Side-chain recognition in a nanobody designed against a DUF4873 protein

The target is a DUF4873 domain-containing protein from an Actinomycetes bacterium.

Target sequence: MSSYVGPAQLVLPDHTCEVEVNLHEFVDLTDALQSHWRGVVMNASFEPAEVVEVHIRIPGRGEAPASLAARRLVGNGLPPFRAS

Starting nanobody, numbered sequentially along the chain: QVQLQESGGGLVQPGGSLRLSCSASGSISSFNSMGWYRQALGKQRELVANISRSGMTYYIDSVKGRFTISRDNAKNMVYLQMNSLKPEDTAVYFCNAFKVDFDEGDKRYNYWGQGTQVTVSS

This is the structural model for those sequences.
Amino acid sequence: MSSYVGPAQLVLPDHTCEVEVNLHEFVDLTDALQSHWRGVVMNASFEPAEVVEVHIRIPGRGEAPASLAARRLVGNGLPPFRAS
Amino acid sequence: QVQLQESGGGLVQPGGSLRLSCSASGSISSFNSMGWYRQALGKQRELVANISRSGMTYYIDSVKGRFTISRDNAKNMVYLQMNSLKPEDTAVYFCNAFKVDFDEGDKRYNYWGQGTQVTVSS
């Protein structure tokens, strides 16, 4: 299981935030189509009341779309730290 | 439960264009995102493009400026316009619908179509 702890950009529809994240890849060995990733925004002064769709950009690595509620992130497929 | 069906694949020459369509059996407006993935022979399925419920789009670097994702909520359709096609775009393209229910223990709903073949070859 791959993971990333460190700085990231949280790209929202109207602005971008600099955040610290803790992200984990979940590889589904029985159905690769269900592989996904999850994480948390650790330094959150930011807790939206509703689900927000965002992009997570990891400096020098990659970017991926995600759903955010409060401080929890869920994404489909490859995490942004594995996008080559 | 939603069923997705892709169409519009085919054989084209390098530099050509194709428009992929994804028809959903139910409302797509409830999903957090809709997307296109592709899988080349012997490779992992990779994200190509994603469009959020709010219309925010994402593309992988190799397709930026060439591919455009769009959605029509009234028709329950998602599209991928592919221009300036290259041999490296050859793959089976899959439509995806993704939803997370954060009120139900972060339950994921992740639906896939059967795929449509795109072949770029001279």

All structures and binding effects described here are predicted by computation, and none has been measured.

The first round makes the substitution S52H in the nanobody's CDR2, where Ser52 rests against the target's Glu53. Predicted affinity falls. Histidine meets the same glutamate and finds no other partner, so its ring probably adds bulk for no return. The starting design remains the parent, the best design so far and the basis of the next round.

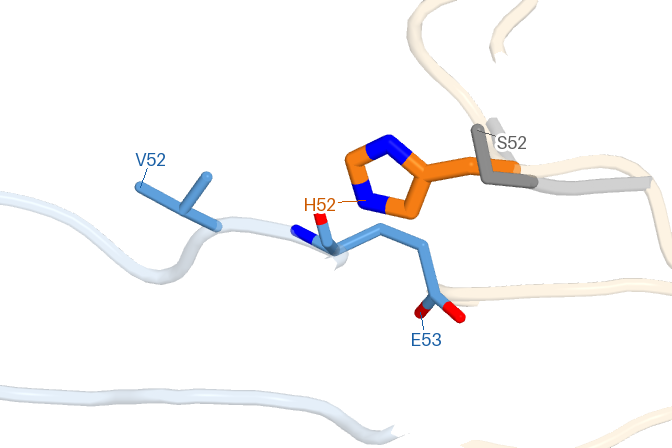
S52H beside target Val52 and Glu53, with the old side chain gray, the new one orange and target residues blue. Each close-up shows one of several predicted models, with close polar atoms joined by dashes; a bond that most other predictions lack is treated as absent in the text.

F98G removes a CDR3 ring that lies over the target's Gly75 and Asn76. Predicted affinity is about the same, and the parent stays. Glycine only grazes Asn76, but the nanobody shifts: its Ser33 reaches Asn76, and its Tyr37 moves to target Leu78. These contacts may compensate for the missing ring.

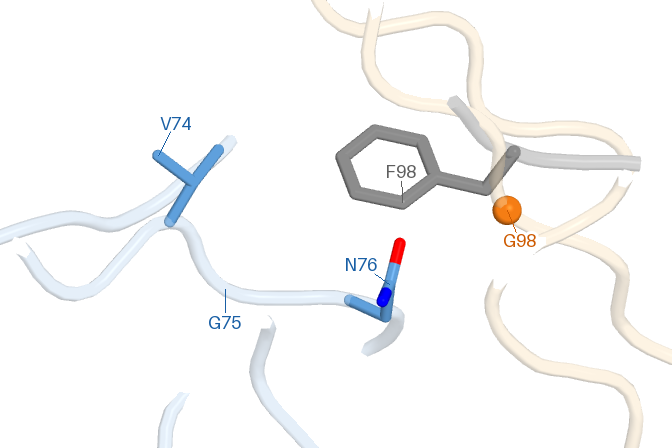
F98G with target Val74, Gly75 and Asn76.

S52M replaces the serine beside target Glu53 with a long, flexible side chain. The change is computed to be neutral and is not kept. Methionine extends to the target's Val54 and His55, while the nanobody's Met56 loses Val54, suggesting that contacts are merely redistributed.

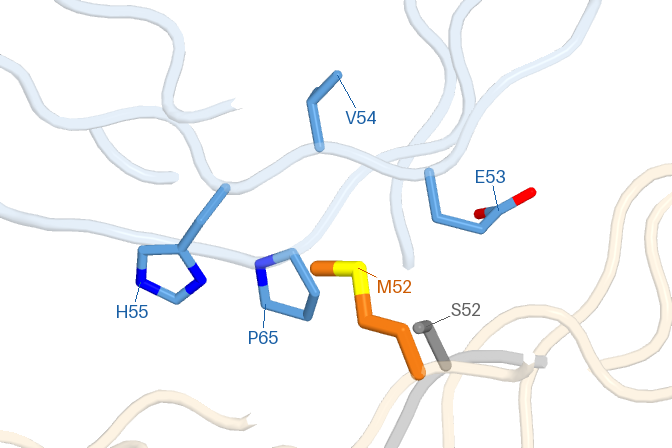
S52M with target Glu53, Val54, His55 and Pro65.

S54A/Y58R/R108K alters both CDR2 and CDR3. Ser54 skims target Pro13, and Tyr58 lies against His55, Glu63 and Pro65, hydrogen bonding to the Glu63 backbone. Arg108 hydrogen bonds to the target's Gln34 backbone and His36 and touches Val74. The variant is far inferior by the score. Ala54 has no steady partner, Arg58 forms a salt bridge with Glu63 but leaves Pro65, and Lys108 loses Val74 and the His36 hydrogen bond. Lost packing may outweigh the new charge pair, although no single substitution can be blamed.

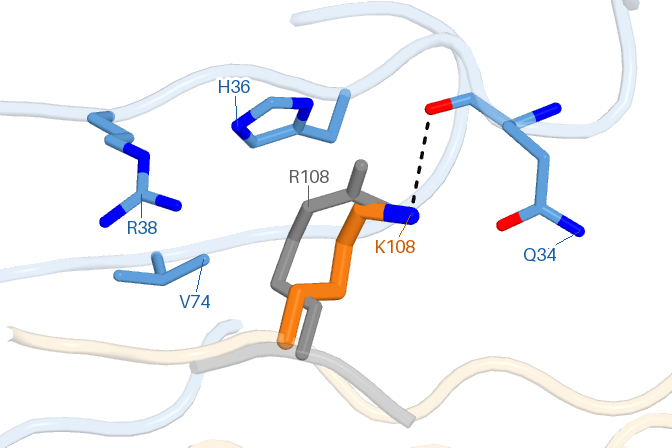
R108K with target Gln34, His36, Arg38 and Val74.

N50F places an aromatic ring in CDR2, where Asn50 touches the target's Pro65. This is predicted to impair binding. Phenylalanine also meets the proline, but the nanobody's Tyr58 no longer does, so the new ring appears to displace a useful neighbor.

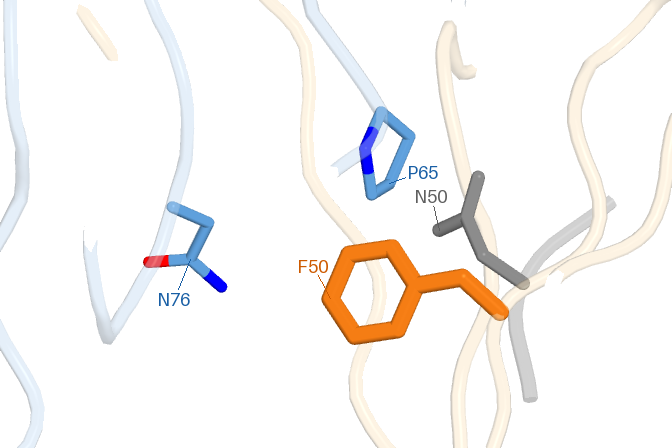
N50F with target Pro65 and Asn76.

R108N shortens the arginine that spans target Gln34, His36 and Val74 and sits near the like charge of Arg38. Predicted affinity holds level, and the parent is retained. Asparagine keeps only contact with His36. Relief of charge repulsion may offset the lost hydrogen bonds.

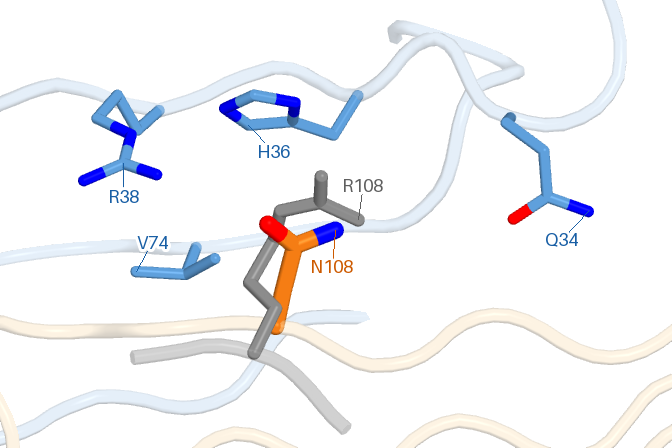
R108N with target Gln34, His36, Arg38 and Val74.

F98T exchanges the ring over target Gly75 and Asn76 for a small, branched side chain. The substitution is computed to be unfavorable. Threonine still touches Asn76, but the nanobody's Tyr37, Asn96 and Asn110 all lose their hydrogen bonds to it, while Arg108 gains one. Threonine may disturb this polar network without the compensating shift seen with glycine.

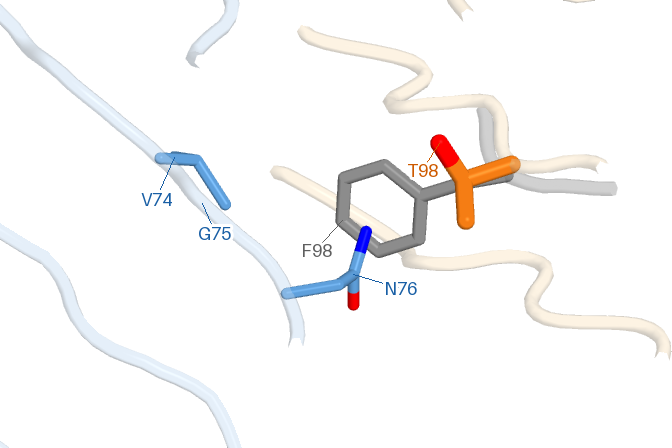
F98T with target Val74, Gly75 and Asn76.

The next round combines N50Y/T57I/D106Q. Asn50 contacts target Pro65, Thr57 brushes His55, and Asp106 in CDR3 forms salt bridges with Arg38 and Arg72. Predicted affinity is lower. Tyr50 adds a hydrogen bond to His55, Ile57 makes no lasting contact, and Gln106 trades the salt bridges for contact with Val74. Either a ring at position 50 or the missing charge could be responsible.

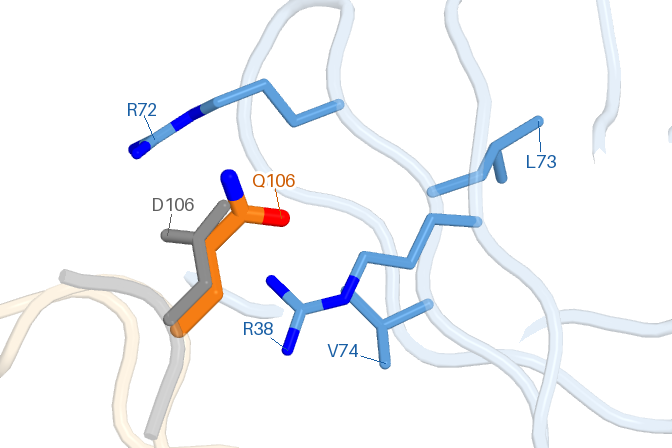
D106Q with target Arg38, Arg72, Leu73 and Val74.

N50T puts a compact residue in place of the asparagine against target Pro65. By the score it is comparable to the parent, which stays. Threonine hardly reaches the proline, suggesting that close contact here matters less than leaving room.

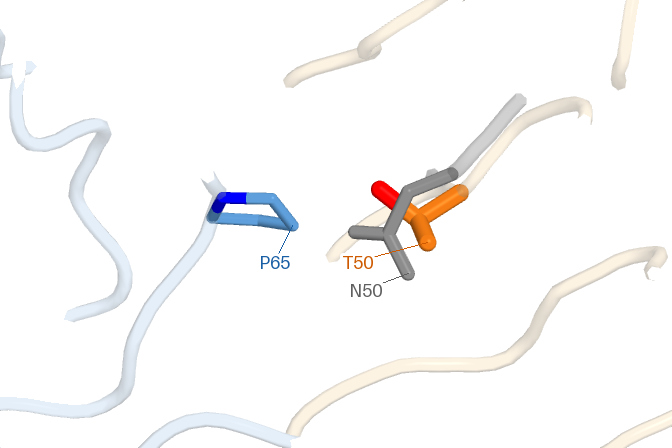
N50T with target Pro65.

S52Y sets a large ring where serine meets target Glu53. Predicted affinity falls sharply. Tyrosine hydrogen bonds to His55, but the nanobody's Asn50 loses target Pro65, Met56 loses His55, and Tyr58 loses its bond to the Glu63 backbone. Taken with histidine and methionine, this suggests that the site accommodates a flexible chain more easily than a rigid ring.

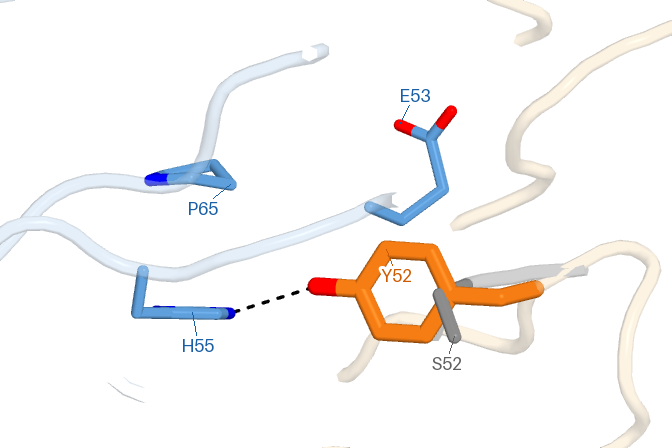
S52Y with target Glu53, His55 and Pro65.

N110R lengthens a CDR3 residue that hydrogen bonds to the target's Leu33 backbone and Asn76. The computed effect is negligible, and the substitution is left behind. Arginine only brushes the surface, but the nanobody's Ser33 and Asn50 now bond to Asn76, perhaps making up the loss.

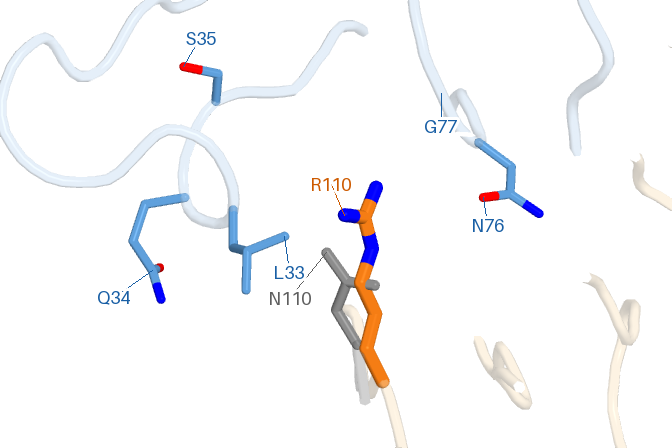
N110R with target Leu33, Gln34, Ser35, Asn76 and Gly77.

M56L changes the CDR2 methionine that lies against target Pro13, Val54 and His55. It is predicted to improve binding and becomes the parent. Leucine gives up Pro13 but holds Val54 and His55, and the nanobody's Asn32 gains a hydrogen bond to target Ser67. A less flexible hydrophobic side chain may settle on this strand at a smaller entropic cost.

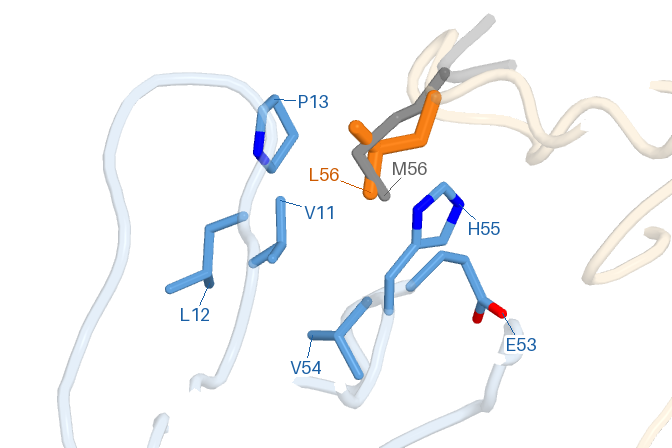
M56L with target Val11, Leu12, Pro13, Glu53, Val54 and His55.

L56N replaces that leucine, seated on target Val54 and His55, with a polar residue of similar size. The result is inferior by the score. Asparagine leaves both partners and touches Pro13 instead, which supports a need for nonpolar surface here. Leucine is retained.

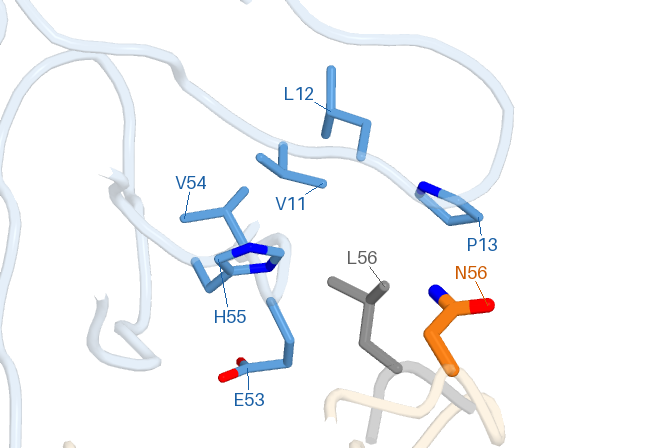
L56N with target Val11, Leu12, Pro13, Glu53, Val54 and His55.

R53K/D106S/R108G changes three charged residues. In this parent, Arg53 pairs with target Glu53, Asp106 pairs with Arg72, and Arg108 bonds to Gln34, His36 and Asn76. Predicted affinity is essentially unchanged, and the set is not adopted. Lys53 scarcely meets Glu53, while Ser106 and Gly108 bond through their backbones to Arg38 and His36, respectively. The salt bridges may contribute little, or their loss may be masked by removing the arginine near target Arg38.

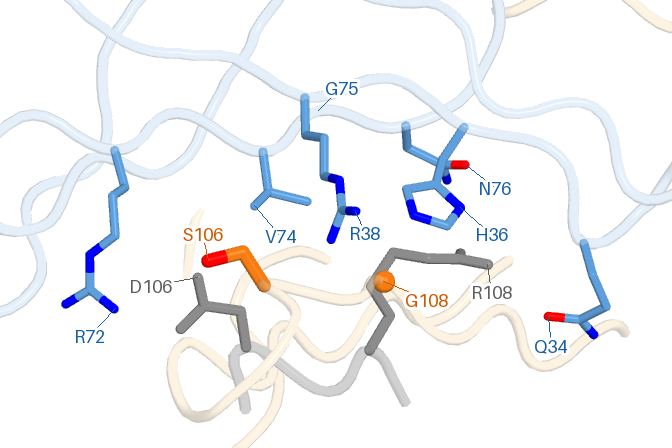
R108G/D106S with target Gln34, His36, Arg38, Arg72, Val74 and Asn76.

Y58F removes the hydroxyl from a tyrosine that contacts target His55 and Pro65 and hydrogen bonds to the Glu63 backbone. The substitution is computed to be favorable and joins Leu56 in the parent. Phenylalanine lies along His55, Glu63, Ala64 and Pro65. Broader ring packing, with no hydroxyl to strip of water, is probably worth more than the hydrogen bond.

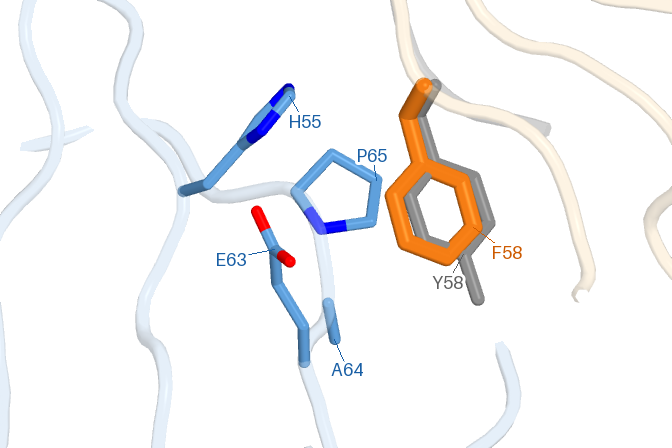
Y58F with target His55, Glu63, Ala64 and Pro65.

In R53W/G105D/D106V, the outgoing Arg53 and Asp106 form salt bridges with target Glu53 and Arg72, and Gly105 passes close to Arg38. The combination is predicted to impair binding. Trp53 makes only glancing contacts, Asp105 finds no steady partner, and Val106 rests against Arg38 and Val74. Since both salt bridges also vanished in the neutral R53K/D106S/R108G round, the cost may come from the incoming residues or from keeping Arg108 without Asp106.

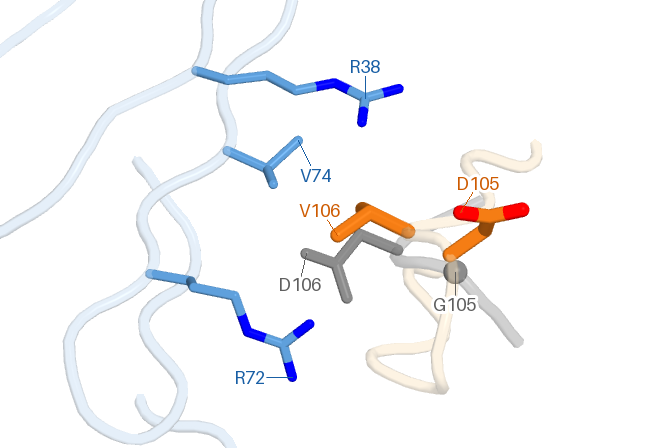
D106V/G105D with target Arg38, Arg72 and Val74.

S52A/D103S/R108L changes the serine against target Glu53, a CDR3 aspartate with no steady partner, and the arginine that bonds to Gln34 and His36 near Arg38. Predicted affinity rises, and all three substitutions are kept. Ala52 still meets Glu53, Ser103 remains free, and Leu108 lies against His36. The nanobody's Thr57 backbone gains a hydrogen bond to target His55, Asn96 regains Asn76 and Phe98 reaches Val74, although Arg53 loses its salt bridge. Nonpolar contact without charge repulsion is a plausible benefit at position 108, but the credit cannot be divided.

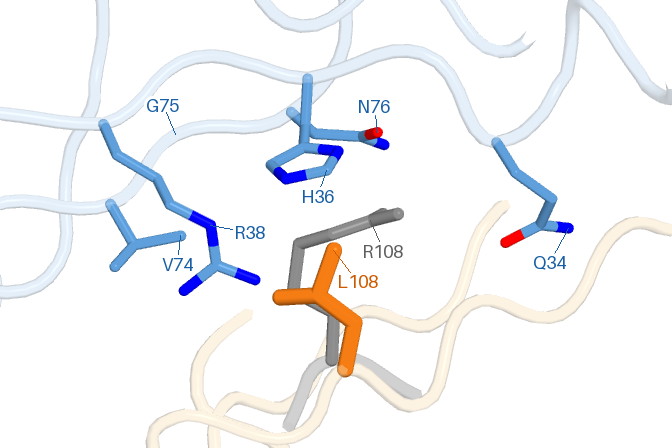
R108L with target Gln34, His36, Arg38, Val74, Gly75 and Asn76.

The best design overall carries S52A/M56L/Y58F/D103S/R108L. It is far superior to the start by the score, and its interface is predicted with confidence.

Final sequence: QVQLQESGGGLVQPGGSLRLSCSASGSISSFNSMGWYRQALGKQRELVANIARSGLTFYIDSVKGRFTISRDNAKNMVYLQMNSLKPEDTAVYFCNAFKVDFSEGDKLYNYWGQGTQVTVSS

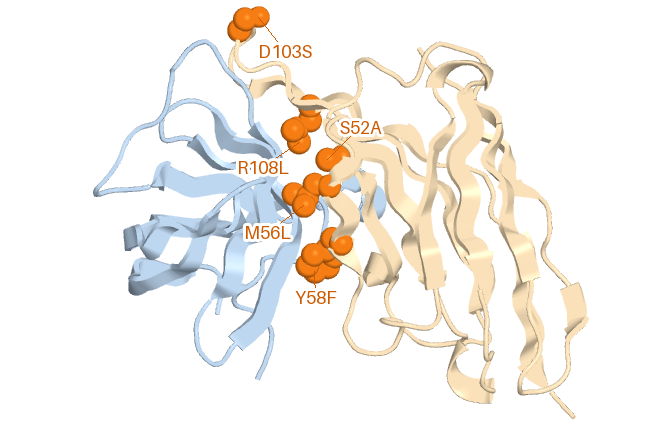
The final complex, with the target pale blue, the nanobody pale orange and side chains that differ from the start as orange spheres.

For this target, the predictions favor nonpolar CDR2 side chains on the strands bearing Val54, His55 and Glu63 through Pro65. Leucine at nanobody position 56 and phenylalanine at 58 have the clearest support, each having been tested alone. Positions 50 and 52 are best kept compact. Rings at either position and asparagine at 56 are disfavored, even where they add a contact.

In CDR3, the favored design keeps Phe98 over target Val74 through Asn76, Asp106 beside Arg72, and an uncharged leucine at 108 against His36, though the evidence for Asp106 and Leu108 comes from combined changes. Nanobody Tyr37, Asn96 and Asn110 supply hydrogen bonds to target Asn76, and threonine at 98, which disrupts them, is best avoided. Phe102, spanning target Val51, Ser67, Ala69, Arg72 and Val74, and Trp112, against Leu33, also carry the modelled interface, but alternatives to them are untested.